Design review of a minibinder against a cupin domain-containing protein

The surface this minibinder covers on its target, a cupin domain-containing protein, is mostly loop and strand. It takes in a short helix and a proline-rich loop near the N-terminus, the neighbouring strands, and another loop toward the C-terminus. The binder has 64 residues in two helices, and the first helix makes most of the starting contacts. Every structure and binding effect described here is a computational prediction, not a measurement.

Target sequence: MHITRLADAKPFDPPGHRGVGPVRLQGGETAPTEGITVALSHYLPGGQAEMAPQPAETVYVVVAGELVVISEGTEETLRLYDSAHFTAGTLRQVTNRTQLPASILVIRPTGG

Starting binder: MNEAEFVIFRHYLRGRKSKLRQLAAKIKASASDRERAALKRHFNRVLDQYLEAKAEYERRERAR

Each round mutates the best design so far, called the reference, and is compared with it. Mutations always name binder residues.

Round 1 is R16->I/H42->L. For this variant, predicted affinity relative to the reference falls. In the first helix, R16 forms a salt bridge with target D13 and a hydrogen bond to the backbone of target F12. From the second helix, binder H42 also hydrogen-bonds to D13. Neither hydrophobic replacement keeps a steady contact. Leaving the aspartate without these polar partners probably explains the drop, though the cost cannot be divided between the mutations.

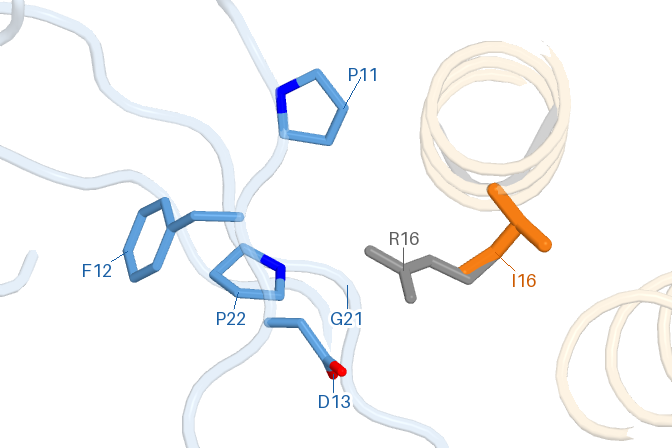
R16->I beside target F12, D13 and G21, with the old side chain in gray, the new one in orange and target residues in blue. These views use one predicted model apiece and draw its polar contacts as dashes; the text goes by what most predictions agree on, which may be fewer bonds.

Round 2, R60->T, is predicted to leave a poorer binder than the reference. Late in the second helix, R60 hydrogen-bonds to the backbone of target Q99, while the much shorter threonine makes no lasting contact. The lost bond may contribute, but a β-branched residue also suits a helix less well.

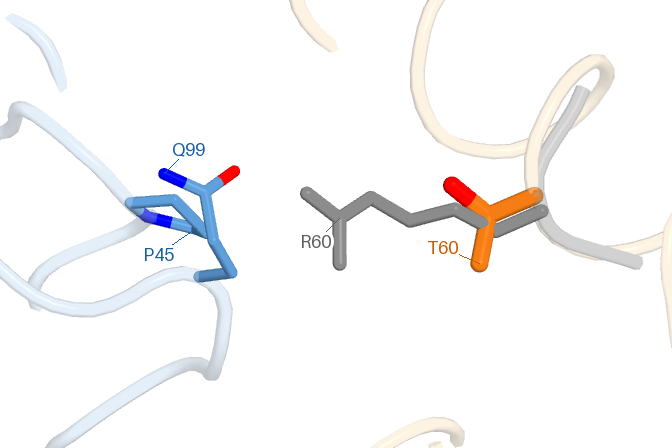
R60->T with target P45 and Q99.

Round 3 is I8->F/K19->Y. With these mutations, recognition of the target is expected to stay about the same. In the first helix, F8 keeps the isoleucine's contact with target P101 but trades target H42 for A64. K19 only grazes target P11 and D13, whereas Y19 lies against both and against F12. Binder R16 also picks up target G21. The added packing brings no net gain, and the starting design remains the reference.

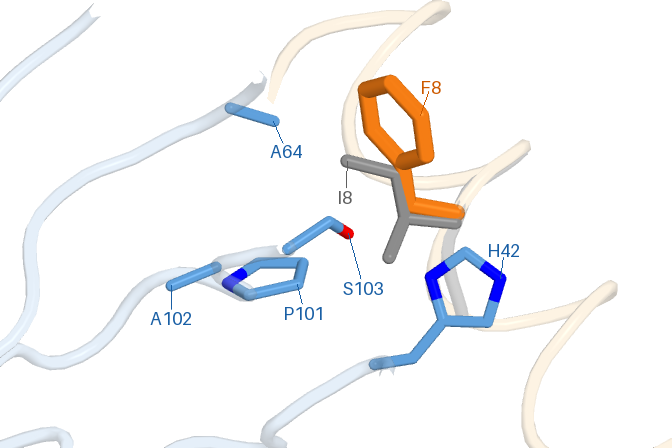
I8->F among target H42, A64 and P101.

Round 4 is G15->S/Q22->R/E56->Q, for which modelled affinity declines. S15 only brushes target P11 and V23, and Q56, in the second helix, just reaches target P45. Position 22 goes from a glancing contact with target K10 and P11 to holding a positive charge near that lysine. Elsewhere, binder F9 gains target P45 and P101, while binder Y12 loses target H42. Charge repulsion is a plausible cause, but it is not tested alone.

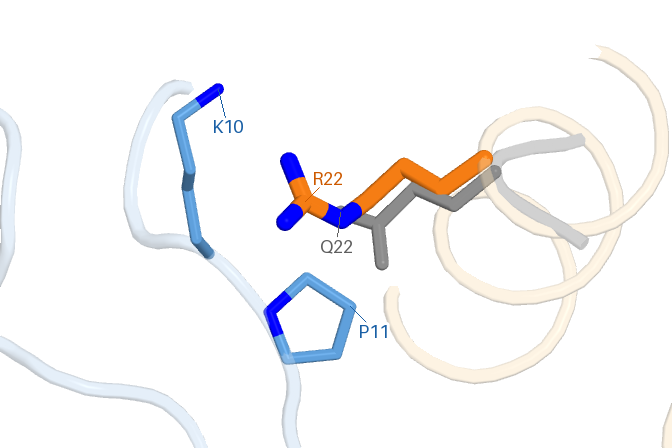
Q22->R near target K10 and P11.

Round 5, Y12->H, is predicted to give a better binder and becomes the reference. The tyrosine, in the middle of the first helix, lies across target G19, V20, G21, H42 and L44. Histidine keeps the packing on V20, H42 and L44 and hydrogen-bonds to the G21 backbone. Binder R16 now rests on G21 too, and binder Q49 meets target R18 and bonds to the G19 backbone. The smaller, polar ring may let these neighbours settle closer.

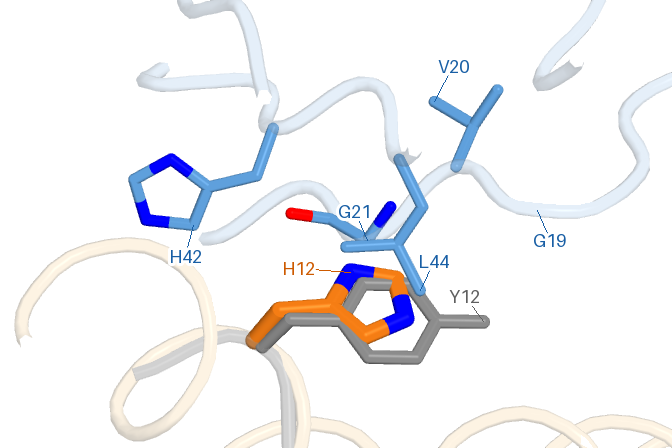
Y12->H against target G19, V20, G21, H42 and L44.

Round 6 is R14->A/S18->V/Q22->S, after which predicted recognition continues essentially unaltered. Along the first helix, A14 gives up the arginine's contact with target A7, V18 sits on target P11 as serine did, and S22 loses a faint touch on that proline. These contacts seem to matter little here, unless small effects cancel. The reference stays.

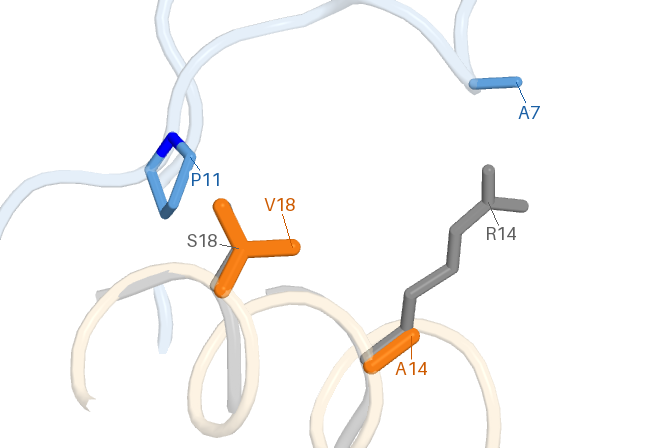
S18->V and R14->A with target P11 and A7.

In round 7, H12->I, computed affinity falls sharply. No reliable binding pose emerges, so the new contacts cannot be read. Isoleucine has neither the flat ring shared by histidine and tyrosine nor a polar group for the backbone of target G21. A branched side chain probably fits this patch badly.

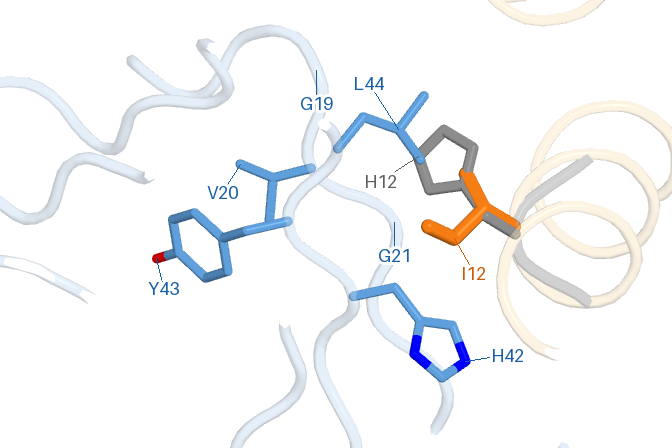
H12->I, with the variant laid onto the earlier design's pose, near target V20, G21, H42 and L44.

Round 8, E5->D/S18->Q/K19->F, is expected to yield a better binder and is carried forward. D5 keeps target P101 but leaves L100, on which binder M1 gains packing. Q18 stays on target P11. F19 adds target F12 to the lysine's contacts with P11 and D13, while binder Q49 loses its backbone hydrogen bond. An aromatic ring should suit this proline and phenylalanine pair, but tyrosine reached the same residues in round 3 without a net gain, so F19 cannot take the credit alone.

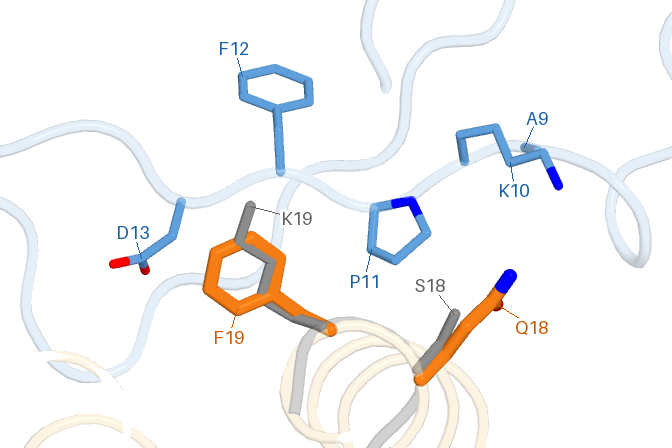
K19->F and S18->Q along target P11, F12 and D13.

Round 9 is R60->H. Should it be made, recognition is predicted to remain much as it is, so the reference is kept. Like threonine in round 2, histidine loses the bond to the backbone of target Q99 and has no steady contact. That bond therefore looks dispensable here, and the contacts do not explain why the two substitutions differ.

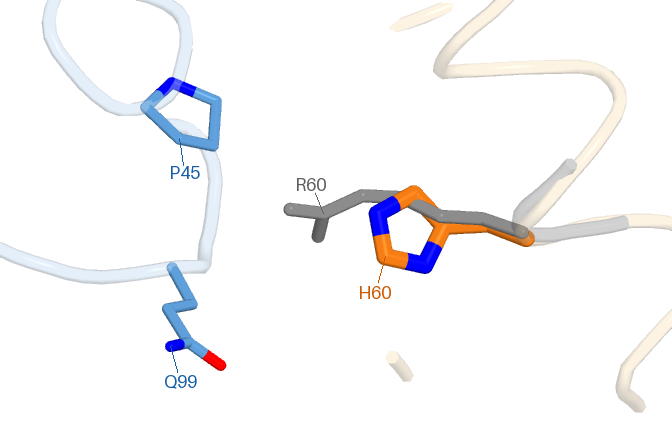
R60->H with target P45 and Q99.

For round 10, R16->D, predicted affinity drops steeply. The salt bridge to target D13, the hydrogen bond to the F12 backbone and the packing on G21 all disappear. New contacts, binder H12 on target G21 and a salt bridge from binder E52 to target R18, do not compensate. This single mutation supports the reading of round 1: the loop appears to favor a long, positive hydrogen-bond donor, and aspartate is short and shares the charge of D13.

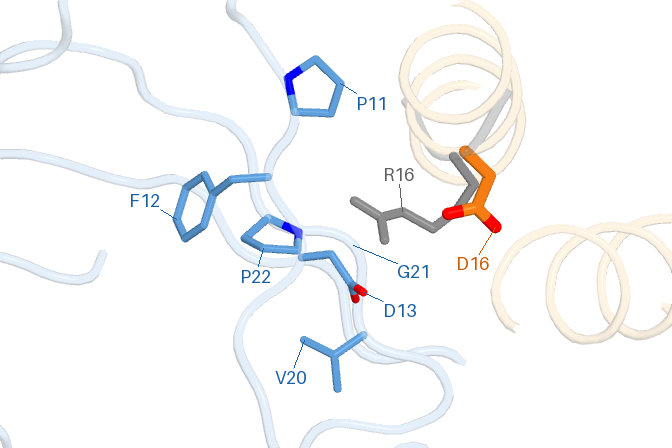
R16->D beside target F12, D13 and G21.

Round 11, F9->R, is predicted to leave a far poorer binder. F9 rests on target L44 from the first helix, but arginine finds no stable partner. The pose shifts, with binder M1 losing target P101 and binder R14 losing target A7. The hydrophobic contact on the leucine probably helps seat the whole helix.

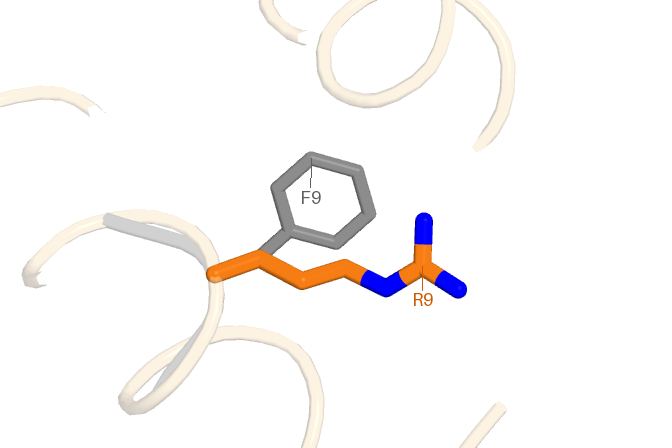
F9->R, with the old binder laid onto the new pose and no target residue close enough to be drawn.

Round 12 is H11->Q/H12->Y. With this pair, modelled recognition improves, and the variant becomes the reference. Q11 preserves the packing on target L6 and H42 and the hydrogen bond to H42, giving up V23. Y12 loses the bond to the G21 backbone but again covers target G19 and G21, and binder Q22 settles on target P11. Since the opposite swap helped in round 5, the better ring may depend on its neighbours, or Q11 may supply the gain.

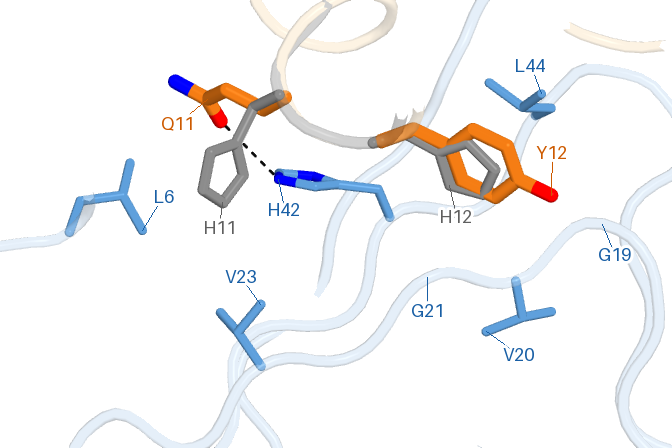
H12->Y and H11->Q among target L6, G19, G21, H42 and L44.

In round 13, Y12->H/R16->H, predicted affinity is much lower. H12 recovers the bond to the G21 backbone but leaves target H42. H16 merely skims target V20 and G21, abandoning F12 and D13. Binder H42 also stops packing on D13 and binder Q22 leaves target P11, while binder R60 gains a bond to target Q99. Given round 10, losing R16 is the likelier cause, although H12 is never tested alone beside Q11.

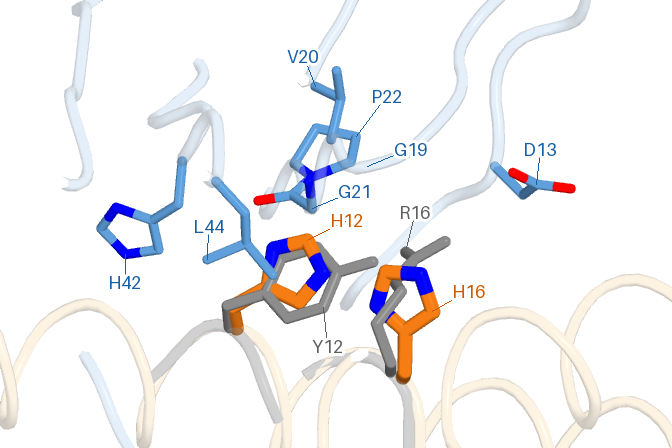
Y12->H and R16->H near target D13, V20, G21, H42 and L44.

Round 14, E52->D, is predicted to leave the binder effectively unchanged and is not adopted. In the current reference, E52 reaches from the second helix to form a salt bridge with target R18. The shorter aspartate loses it, which suggests that this ion pair adds little.

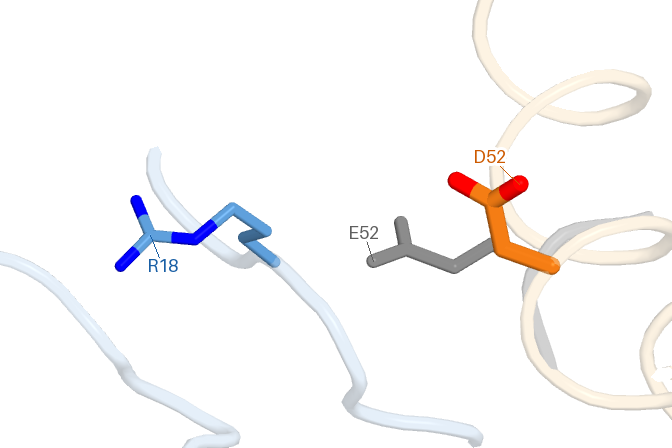
E52->D with target R18.

Round 15 is M1->Y/I8->F/R14->A, and predicted recognition deteriorates markedly. At the N-terminus, Y1 keeps target L100 and P101 and bonds to the Q99 backbone, while binder R60 shifts its bond from that backbone to the side chain. F8 trades target P101 for A64, and A14 loses both packing and a backbone hydrogen bond at target A7. F8 and A14 each appeared in neutral rounds, but on earlier references, so Y1 cannot be singled out. Adding two bulky rings near P101 may disturb the fit.

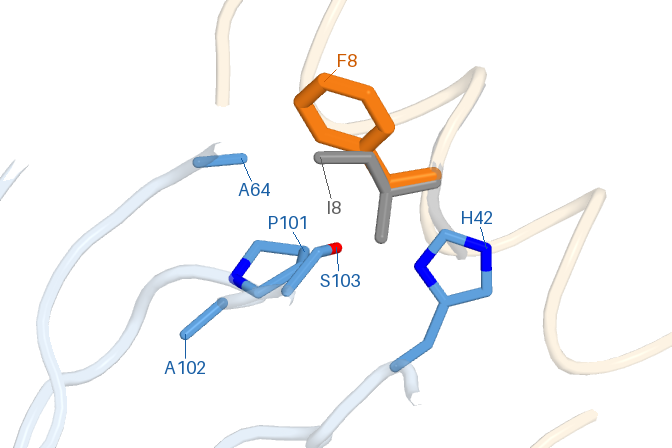
I8->F near target H42, A64 and P101.

For round 16, R14->H/Q22->Y, computed affinity stays about level. H14 loses the hydrogen bond to target A7 and hardly reaches it, and Y22 leaves target P11. As in round 6, these positions appear tolerant, and the reference is retained.

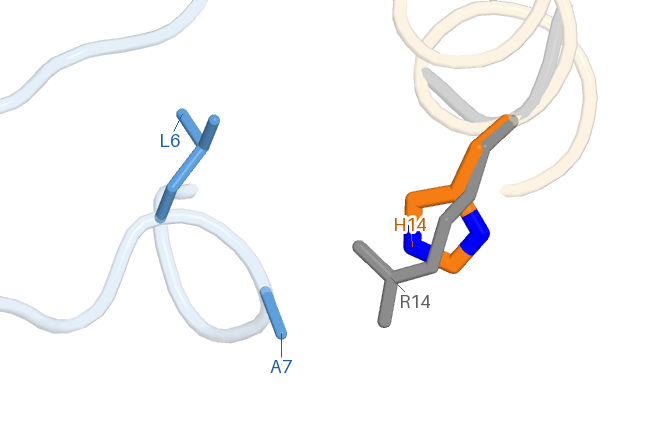
R14->H beside target L6 and A7.

The best design is the one from round 12. It carries E5->D/H11->Q/S18->Q/K19->F, with position 12 back at its original tyrosine. It is predicted to bind far better than the starting design, and its modelled interface is confident.

Final binder: MNEADFVIFRQYLRGRKQFLRQLAAKIKASASDRERAALKRHFNRVLDQYLEAKAEYERRERAR

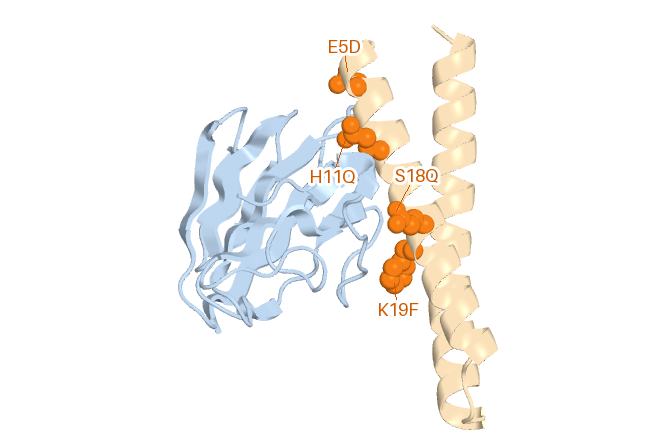
The final complex, with the target in pale blue, the binder in pale orange and side chains that differ from the start as orange spheres.

The predictions favor an interface carried by binder positions 9, 12 and 16. Position 9 wants a hydrophobic side chain such as phenylalanine on target L44. Position 12 wants a flat ring, tyrosine or histidine, over target V20, G21 and H42. Position 16 wants arginine, to pair with target D13 and bond to the F12 backbone. Around this core, the best model has Q11 bonded to target H42, F19 on target P11 and F12, binder H42 bonded to target D13, and M1 and I8 on target P101, though none of these is tested alone.

Binder positions 14, 18 and 52 look more forgiving, as does 22 with uncharged side chains. The predictions argue against arginine at 9, isoleucine at 12 and any of the tested replacements for R16. They also count against threonine at 60 and, less certainly, against a positive charge facing target K10 or bulky rings at both 1 and 8.